Engineer: The target is 4-oxalocrotonate tautomerase from Oceanospirillaceae: MPVVIFTLPEGMADADGCRQLTQLACEAFARVMDAPSERIRAYVTQTGPHAAWTGGGLNNAAFYQFFVLNDRSSEIVAELHKTFCALLEDVIQADKSQIRGVCQRVHPDDWGIAGLAASSVRKAELSSRNCR

The starting nanobody, numbered sequentially, is: QVQLQESGGGLVQAGGSLRLSCAASGTKFALIIGGWYRQAPGKEREFVATININGNTKYADSVKGRFTISRDNAKNTVYLQMNSLKPEDTAVYYCAVRVWLRTYRFTRADYWGQGTQVTVSS

Structure prediction before any mutation:
């Protein structure tokens, strides 16, 4: 269920950079979440060369969005922010000062798994986490 | 843990060449950034070159065009080819790596080699 999307200006990463970023992001996400790796999705999308602007300059800002179910602790979310920022900096040499990202917490009713809500598919697992 | 083994230093005449090697070993890590730094007697440690996992490089201005950093990902080894050496290049050269450890949490760590002496005689 966890998903991360990296939005990068064109030219910030080549095909190898995108592959390494998404592979390492999946591995790191799974470990931080203590989740099976097959549940993780990582994507790169790229903007065109004229479709991104920052206050510090053209086309040098990396952005990430990640989605988790809404019962994950703020400590886990803080670790994910650090992790994705560090991966962008280390793997594709993104300018750390320009990296921004958001965490979107999702209610289990609003997360689809093979056409069914996570509240249905993961019922026992989610009940166990909420009782703790 | 990660251990670094540096090699390739020594004495060379001005205009000569040396190749430094830095092999990283240990369990459960990804080598993301490799690099070389140097420290001459009485001076602070200074940046020489880095290479990241996808092959992108950075060089100090003083070595551009003379030094080439490279890596062998299968061997977790970083190399510094130093050509057209000058007496000013005399220093202890330190390998430095940034790794991501495959522990319970996937965590970033930096490791430094013990240093290898490079001496360029005039």
């Amino acid at each position: 269920m966890p998903v991360v999307i990296f939005t990068l200006p064109e030219g910030m990463a080549d095909a190898d950079g995108c592959r390494q970023l998404t592979q390492l992001a999946c591995e790191a996400f799974a470990r931080v979440m203590d989740a099976p790796s097959e549940r993780i999705r990582a994507y790169v999308t790229q903007t065109g060369p004229h479709a991104a602007w920052t206050g510090g300059g053209l086309n040098n800002a990396a952005f990430y969005q990640f989605f988790v179910l809404n019962d994950r602790s703020s400590e886990i979310v803080a670790e994910l922010h650090k992790t994705f920022c560090a991966l962008l900096e280390d793997v594709i040499q993104a300018d750390k000062s320009q990296i921004r990202g958001v965490c979107q917490r999702v209610h289990p009713d609003d997360w689809g798994i093979a056409g069914l809500a996570a509240s249905s598919v993961r019922k026992a697992e989610l009940s166990s986490r909420n009782c703790r | 843990q990660v251990q670094l083994q540096e090699s390739g230093g020594g004495l060379v005449q001005a205009g000569g060449s040396l190749r430094l090697s830095c092999a990283a070993s240990g369990t459960k890590f990804a080598l993301i950034i490799g690099g070389w730094y140097r420290q001459a007697p009485g001076k602070e440690r200074e940046f020489v070159a880095t290479i990241n996992i996808n092959g992108n490089t950075k060089y100090a201005d003083s070595v551009k065009g003379r030094f080439t950093i490279s890596r062998d990902n299968a061997k977790n080894t970083v190399y510094l080819q130093m050509n057209s050496l000058k007496p000013e290049d005399t220093a202890v050269y330190y390998c430095a790596v940034r790794v991501w450890l495959r522990t319970y949490r996937f965590t970033r760590a930096d490791y430094w080699g013990q240093g290898t002496q490079v001496t360029v005689s005039s």

Analyst: All structures and effects here come from computation rather than experiment.

Engineer: What does W100→F do in the nanobody's CDR3?

Analyst: Predicted affinity is about the same, so the working design keeps W100. Phenylalanine still rests against target A86 and L87, but loses contact with T83 and cannot form tryptophan's hydrogen bond to D90.

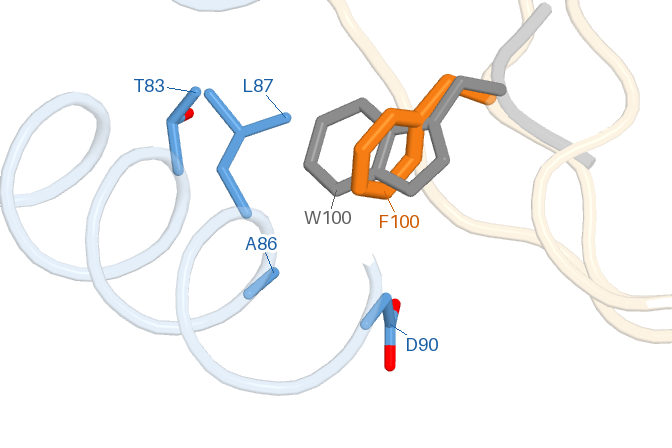
W100→F near target A86, L87 and D90, with the old side chain gray, the new one orange and target residues blue. Dashes in these pictures mark polar contacts in a single prediction; the discussion ignores those that don't recur across predictions.

Engineer: What about N52→S with I53→N in CDR2?

Analyst: This variant scores below the working design and is dropped. N52 hydrogen-bonds to the backbone of target V91, and I53 lies against Q20. The variant cannot be placed reliably, and either replacement could be responsible.

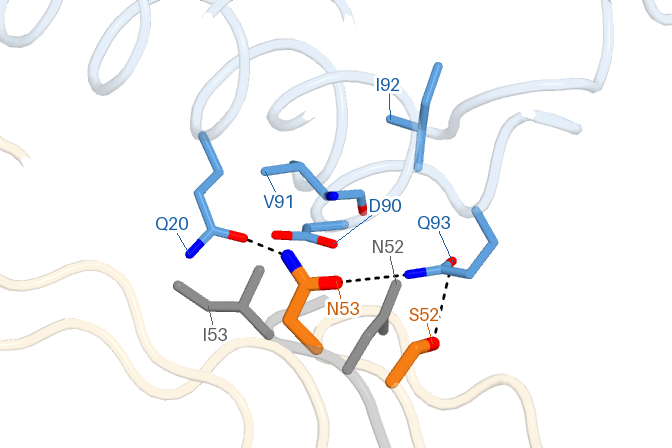
N52→S and I53→N near target Q20, D90 and V91.

Engineer: And A30→V in CDR1 with N54→A in CDR2?

Analyst: Predicted affinity is higher, and both enter the working design. Valine fits against target L24, which alanine only grazes. A54 gives up asparagine's hydrogen bond to the V91 backbone and most of its contact with G17, while binder I32 loses V91. Better hydrophobic packing may outweigh these losses, though neither replacement is isolated.

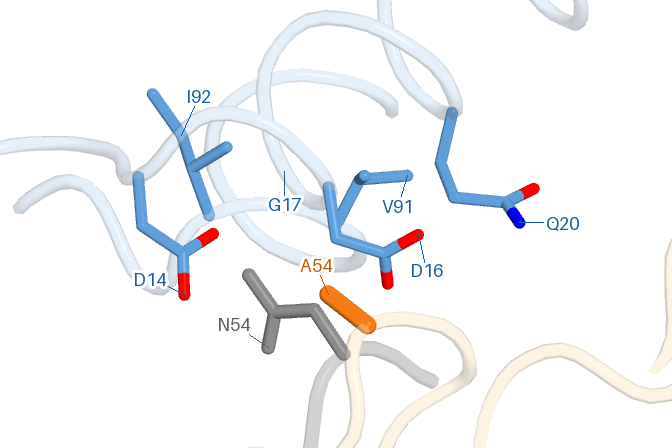
N54→A near target D16, G17 and V91.

Engineer: How does R108→K in CDR3 fare?

Analyst: It underperforms in silico, so R108 stays. Both side chains touch target A86, but only arginine forms a salt bridge with D90. Its longer reach and broad charged tip probably matter as well as its charge.

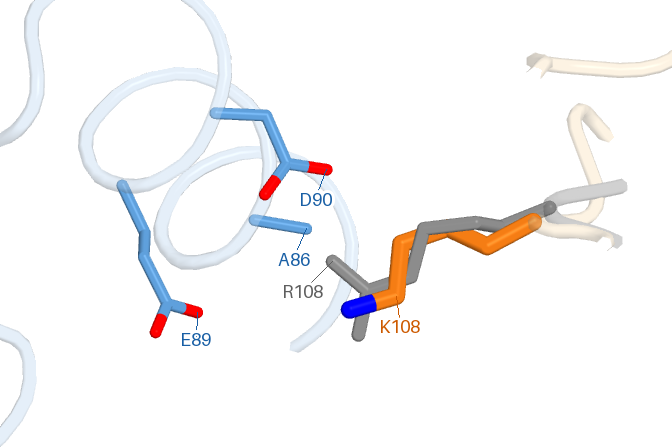
R108→K near target A86, E89 and D90.

Engineer: What happens with I32→N in CDR1?

Analyst: Predicted affinity is much lower, and I32 is retained. Isoleucine sits against target D90, whereas asparagine yields no dependable model of the complex. Despite the acidic neighbor, this spot seems to favor nonpolar packing.

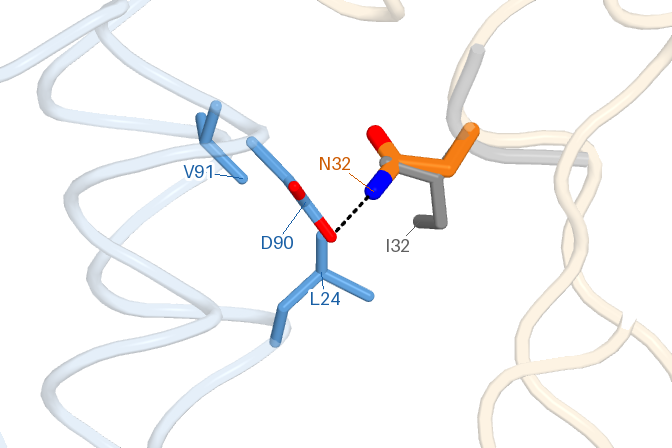
I32→N near target L24, D90 and V91.

Engineer: And R102→A in CDR3?

Analyst: The variant scores below the working design, which keeps R102. Alanine removes a possible repulsion with target R31 and hydrogen-bonds to it through its backbone, but binder T103 loses its own such bond. Arginine's packing and salt bridge with target E27 also disappear, a likely cause of the decline.

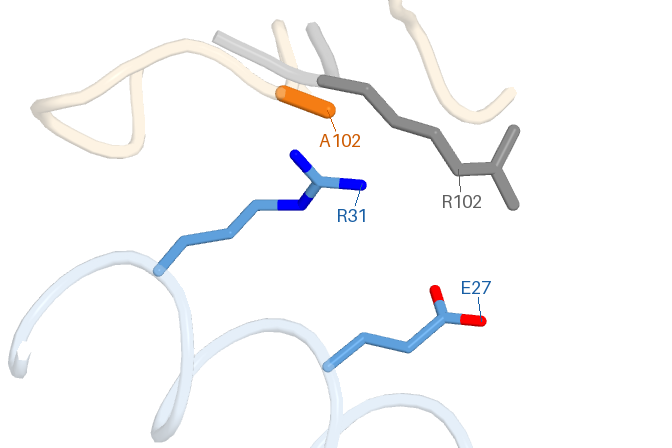
R102→A near target E27 and R31.

Engineer: Suppose N56→I in CDR2 comes with T103→N in CDR3?

Analyst: The pair outperforms the working design in silico and is carried forward. I56 keeps asparagine's contact with target Q93 and adds hydrophobic I92. Position 103 retains its backbone hydrogen bond to target R31. The visible change is at 56, but credit cannot be separated.

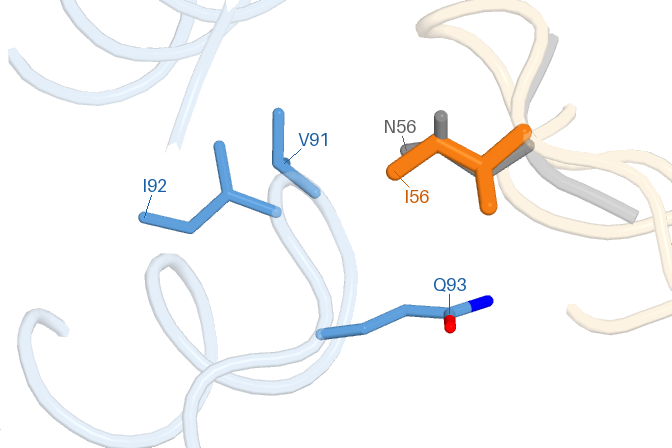
N56→I near target V91, I92 and Q93.

Engineer: What of I33→L in CDR1 with I53→Y in CDR2?

Analyst: Together they score far below the working design and are discarded. I33 only brushes target D90, while I53 nestles against Q20 and V91. Tyrosine might crowd that spot, or leucine might disturb CDR1; the modelled complex is too uncertain to tell.

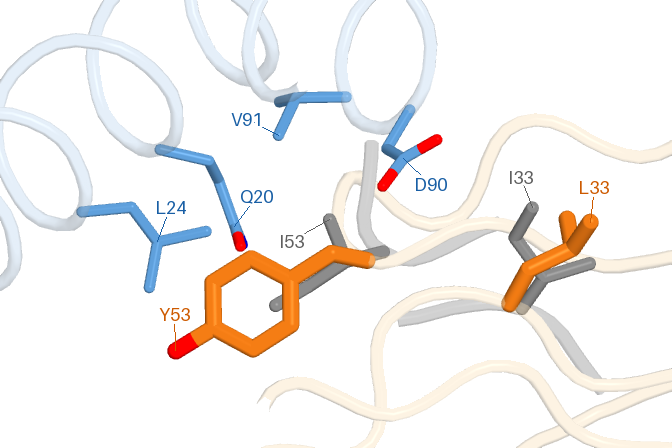
I33→L and I53→Y near target Q20, D90 and V91.

Engineer: How does W100→F behave in the current working design?

Analyst: This time predicted affinity is higher, and F100 is adopted. The ring keeps target A86 and L87 and again loses the D90 hydrogen bond. Binder N103 also loses its bond to target R31, and F106 its contact with L24. These losses don't explain the gain, which may depend on the intervening replacements.

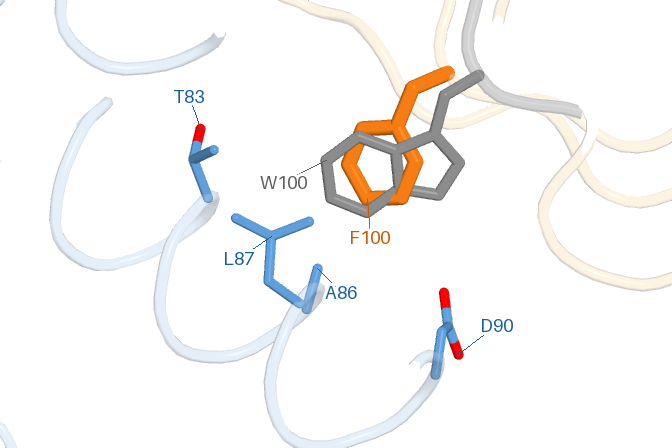
W100→F near target A86, L87 and D90.

Engineer: And I33→Q with F106→T in CDR3?

Analyst: That variant underperforms badly in silico, so neither is kept. I33 contacts target D90, and F106 covers a helical patch of E27, A28 and R31. Smaller threonine would probably cover less, but no trustworthy binding arrangement emerges, and polar glutamine may share the blame.

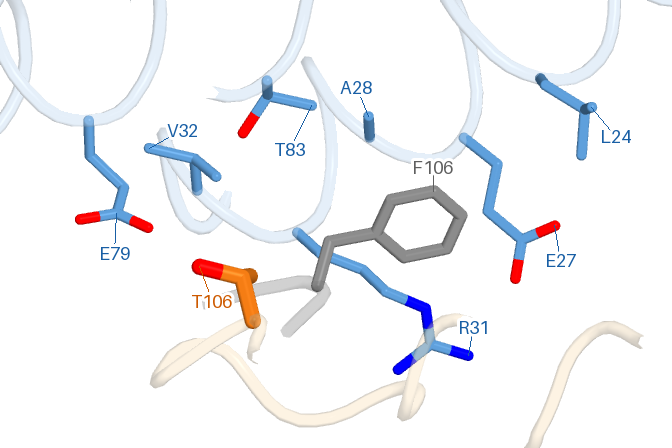
F106→T near target E27, A28 and R31, with the variant overlaid on the earlier design's pose.

Engineer: What comes of V30→Y with I56→L?

Analyst: It scores about level with the working design, which stays unchanged. Y30 keeps target L24 and adds packing and a hydrogen bond with E27, while L56 touches I92 as well as Q93. Binder I32 gains L24, but R102 loses its packing against target E27 and R31, so the changes may cancel.

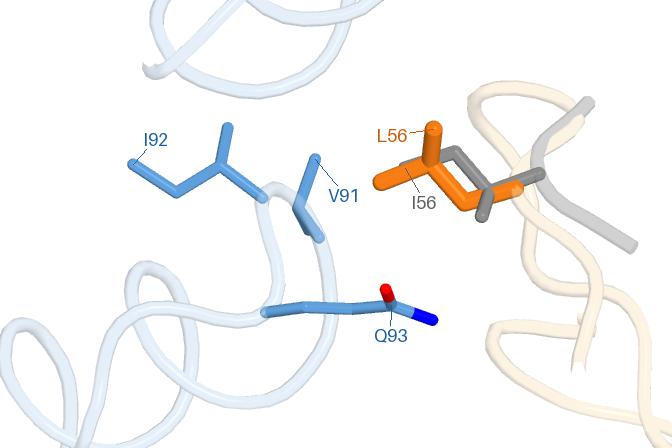
I56→L near target V91, I92 and Q93.

Engineer: What about I53→P with F106→H?

Analyst: Predicted affinity is far lower, and the pair is set aside. I53 now spans target Q20, L24 and V91, and F106 covers E27, A28 and R31. Proline constrains the backbone and histidine is more polar than phenylalanine, but without a credible placement either explanation is tentative.

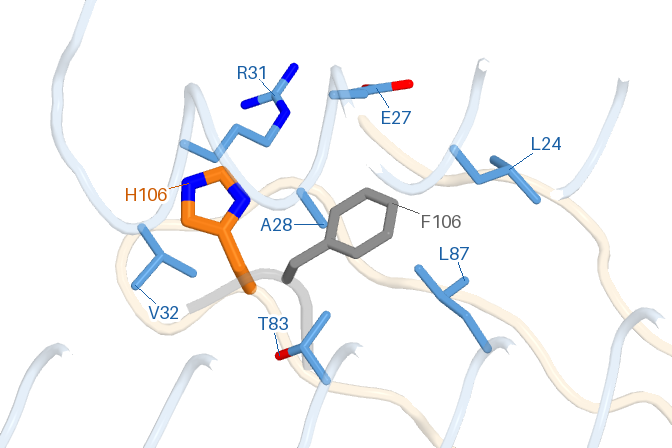
F106→H near target E27, A28 and R31, with the variant superimposed on the earlier design's pose.

Engineer: And I32→L with N52→R?

Analyst: The variant scores far below the working design and is not kept. L32 only skims target D90, where isoleucine sits snugly. N52 hydrogen-bonds to the target backbone at D90 and V91; arginine bonds instead to the E89 and D90 backbone and to Q93. Binder A54 gains V91, but F100 loses A86. The new bonds may come at the expense of fit.

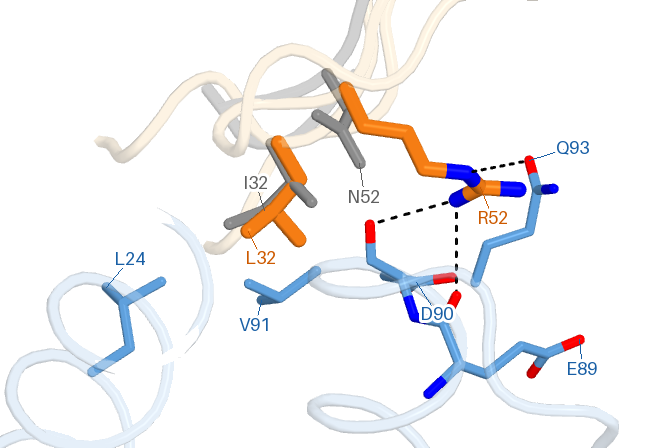
I32→L and N52→R near target E89, D90, V91 and Q93.

Engineer: How about I56→R with Y104→W in CDR3?

Analyst: This variant scores above the working design and succeeds it. R56 keeps target Q93 and adds hydrogen bonds to the M12 and I92 backbone, a task suited to a long donor side chain. Y104 hardly reaches target R31 and V32, whereas W104 pairs backbone to backbone with V32. Binder R105 also gains a salt bridge with E75. Either replacement could contribute.

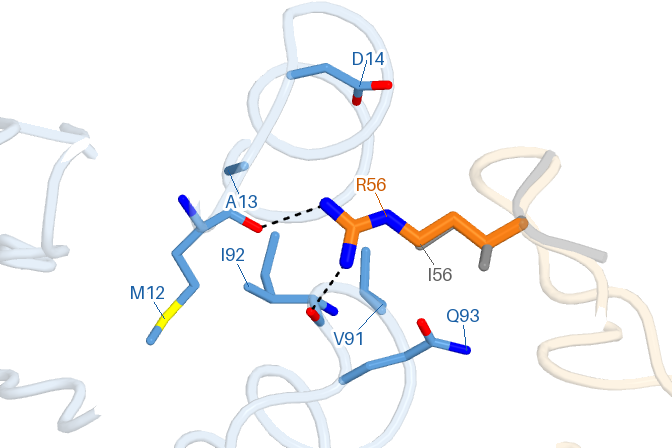
I56→R near target M12, I92 and Q93.

Engineer: What follows from I32→F with N103→D?

Analyst: Much lower predicted affinity, so both are declined. I32 abuts target D90, while N103 has only marginal contact with R31. Aspartate might seem to complement that arginine, yet the variant has no convincing bound model. The bulky ring at 32 is a possible cause, though not an isolated one.

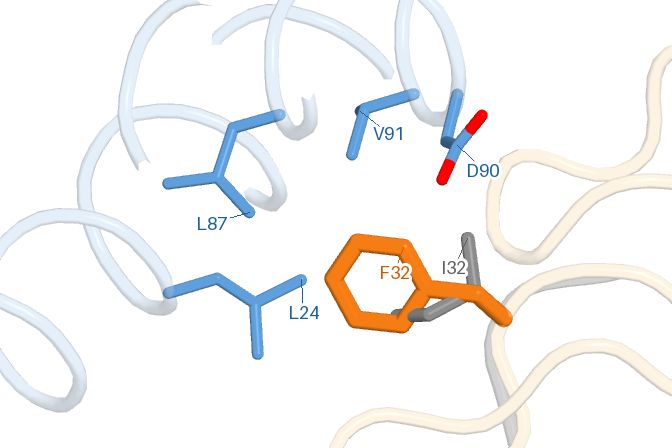
I32→F near target L24, D90 and V91.

Engineer: And A54→G with F106→L?

Analyst: It underperforms by a wide margin in silico and is dropped. A54 lightly touches target D16, G17, Q20 and V91, while F106 lies across E27, A28 and R31. Glycine may loosen CDR2 and leucine lacks a flat ring, but the variant's position on the target is unresolved.

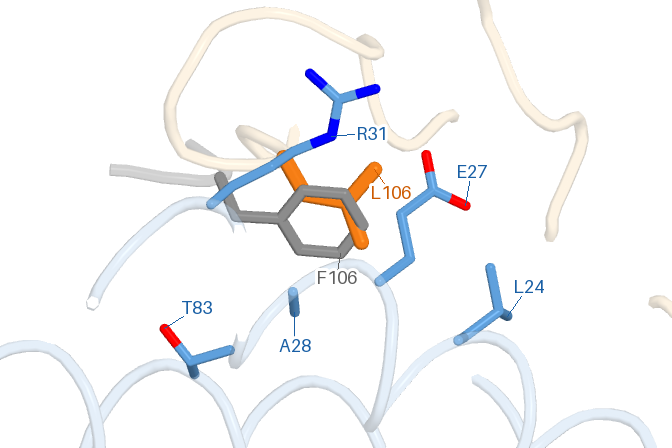
F106→L near target E27, A28 and R31.

Engineer: Which design is best overall?

Analyst: The one carrying A30→V, N54→A, N56→R, W100→F, T103→N and Y104→W. Its predicted affinity is far higher than the starting nanobody's, and its interface is confidently modelled.

Its sequence is: QVQLQESGGGLVQAGGSLRLSCAASGTKFVLIIGGWYRQAPGKEREFVATINIAGRTKYADSVKGRFTISRDNAKNTVYLQMNSLKPEDTAVYYCAVRVFLRNWRFTRADYWGQGTQVTVSS

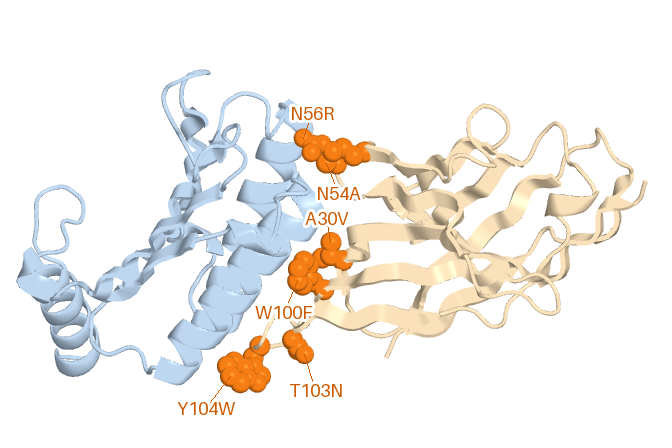
The whole final complex, with the target pale blue, the binder pale orange and side chains that differ from the start as orange spheres.

Engineer: What does this target want from a binder?

Analyst: The predictions favor arginines facing its acidic helix residues: binder R98 at D90, R108 at E89 and D90, R102 at E27, and R105 at E75 and E79. Lysine at 108 and alanine at 102 each lower predicted affinity.

They also favor fitted nonpolar side chains: binder V30 on L24, I32 and I33 against D90, I53 over Q20, L24 and V91, F100 on A86 and L87, and F106 across E27, A28 and R31. Binder N52 and R56 donate hydrogen bonds to exposed target backbone, and W104 adds a backbone pairing.

Avoid asparagine at binder position 32, and be wary of any replacement at 32, 33, 52, 53 or 106. Every variant altering those positions underperforms in silico, although most carry a second replacement that could share the responsibility.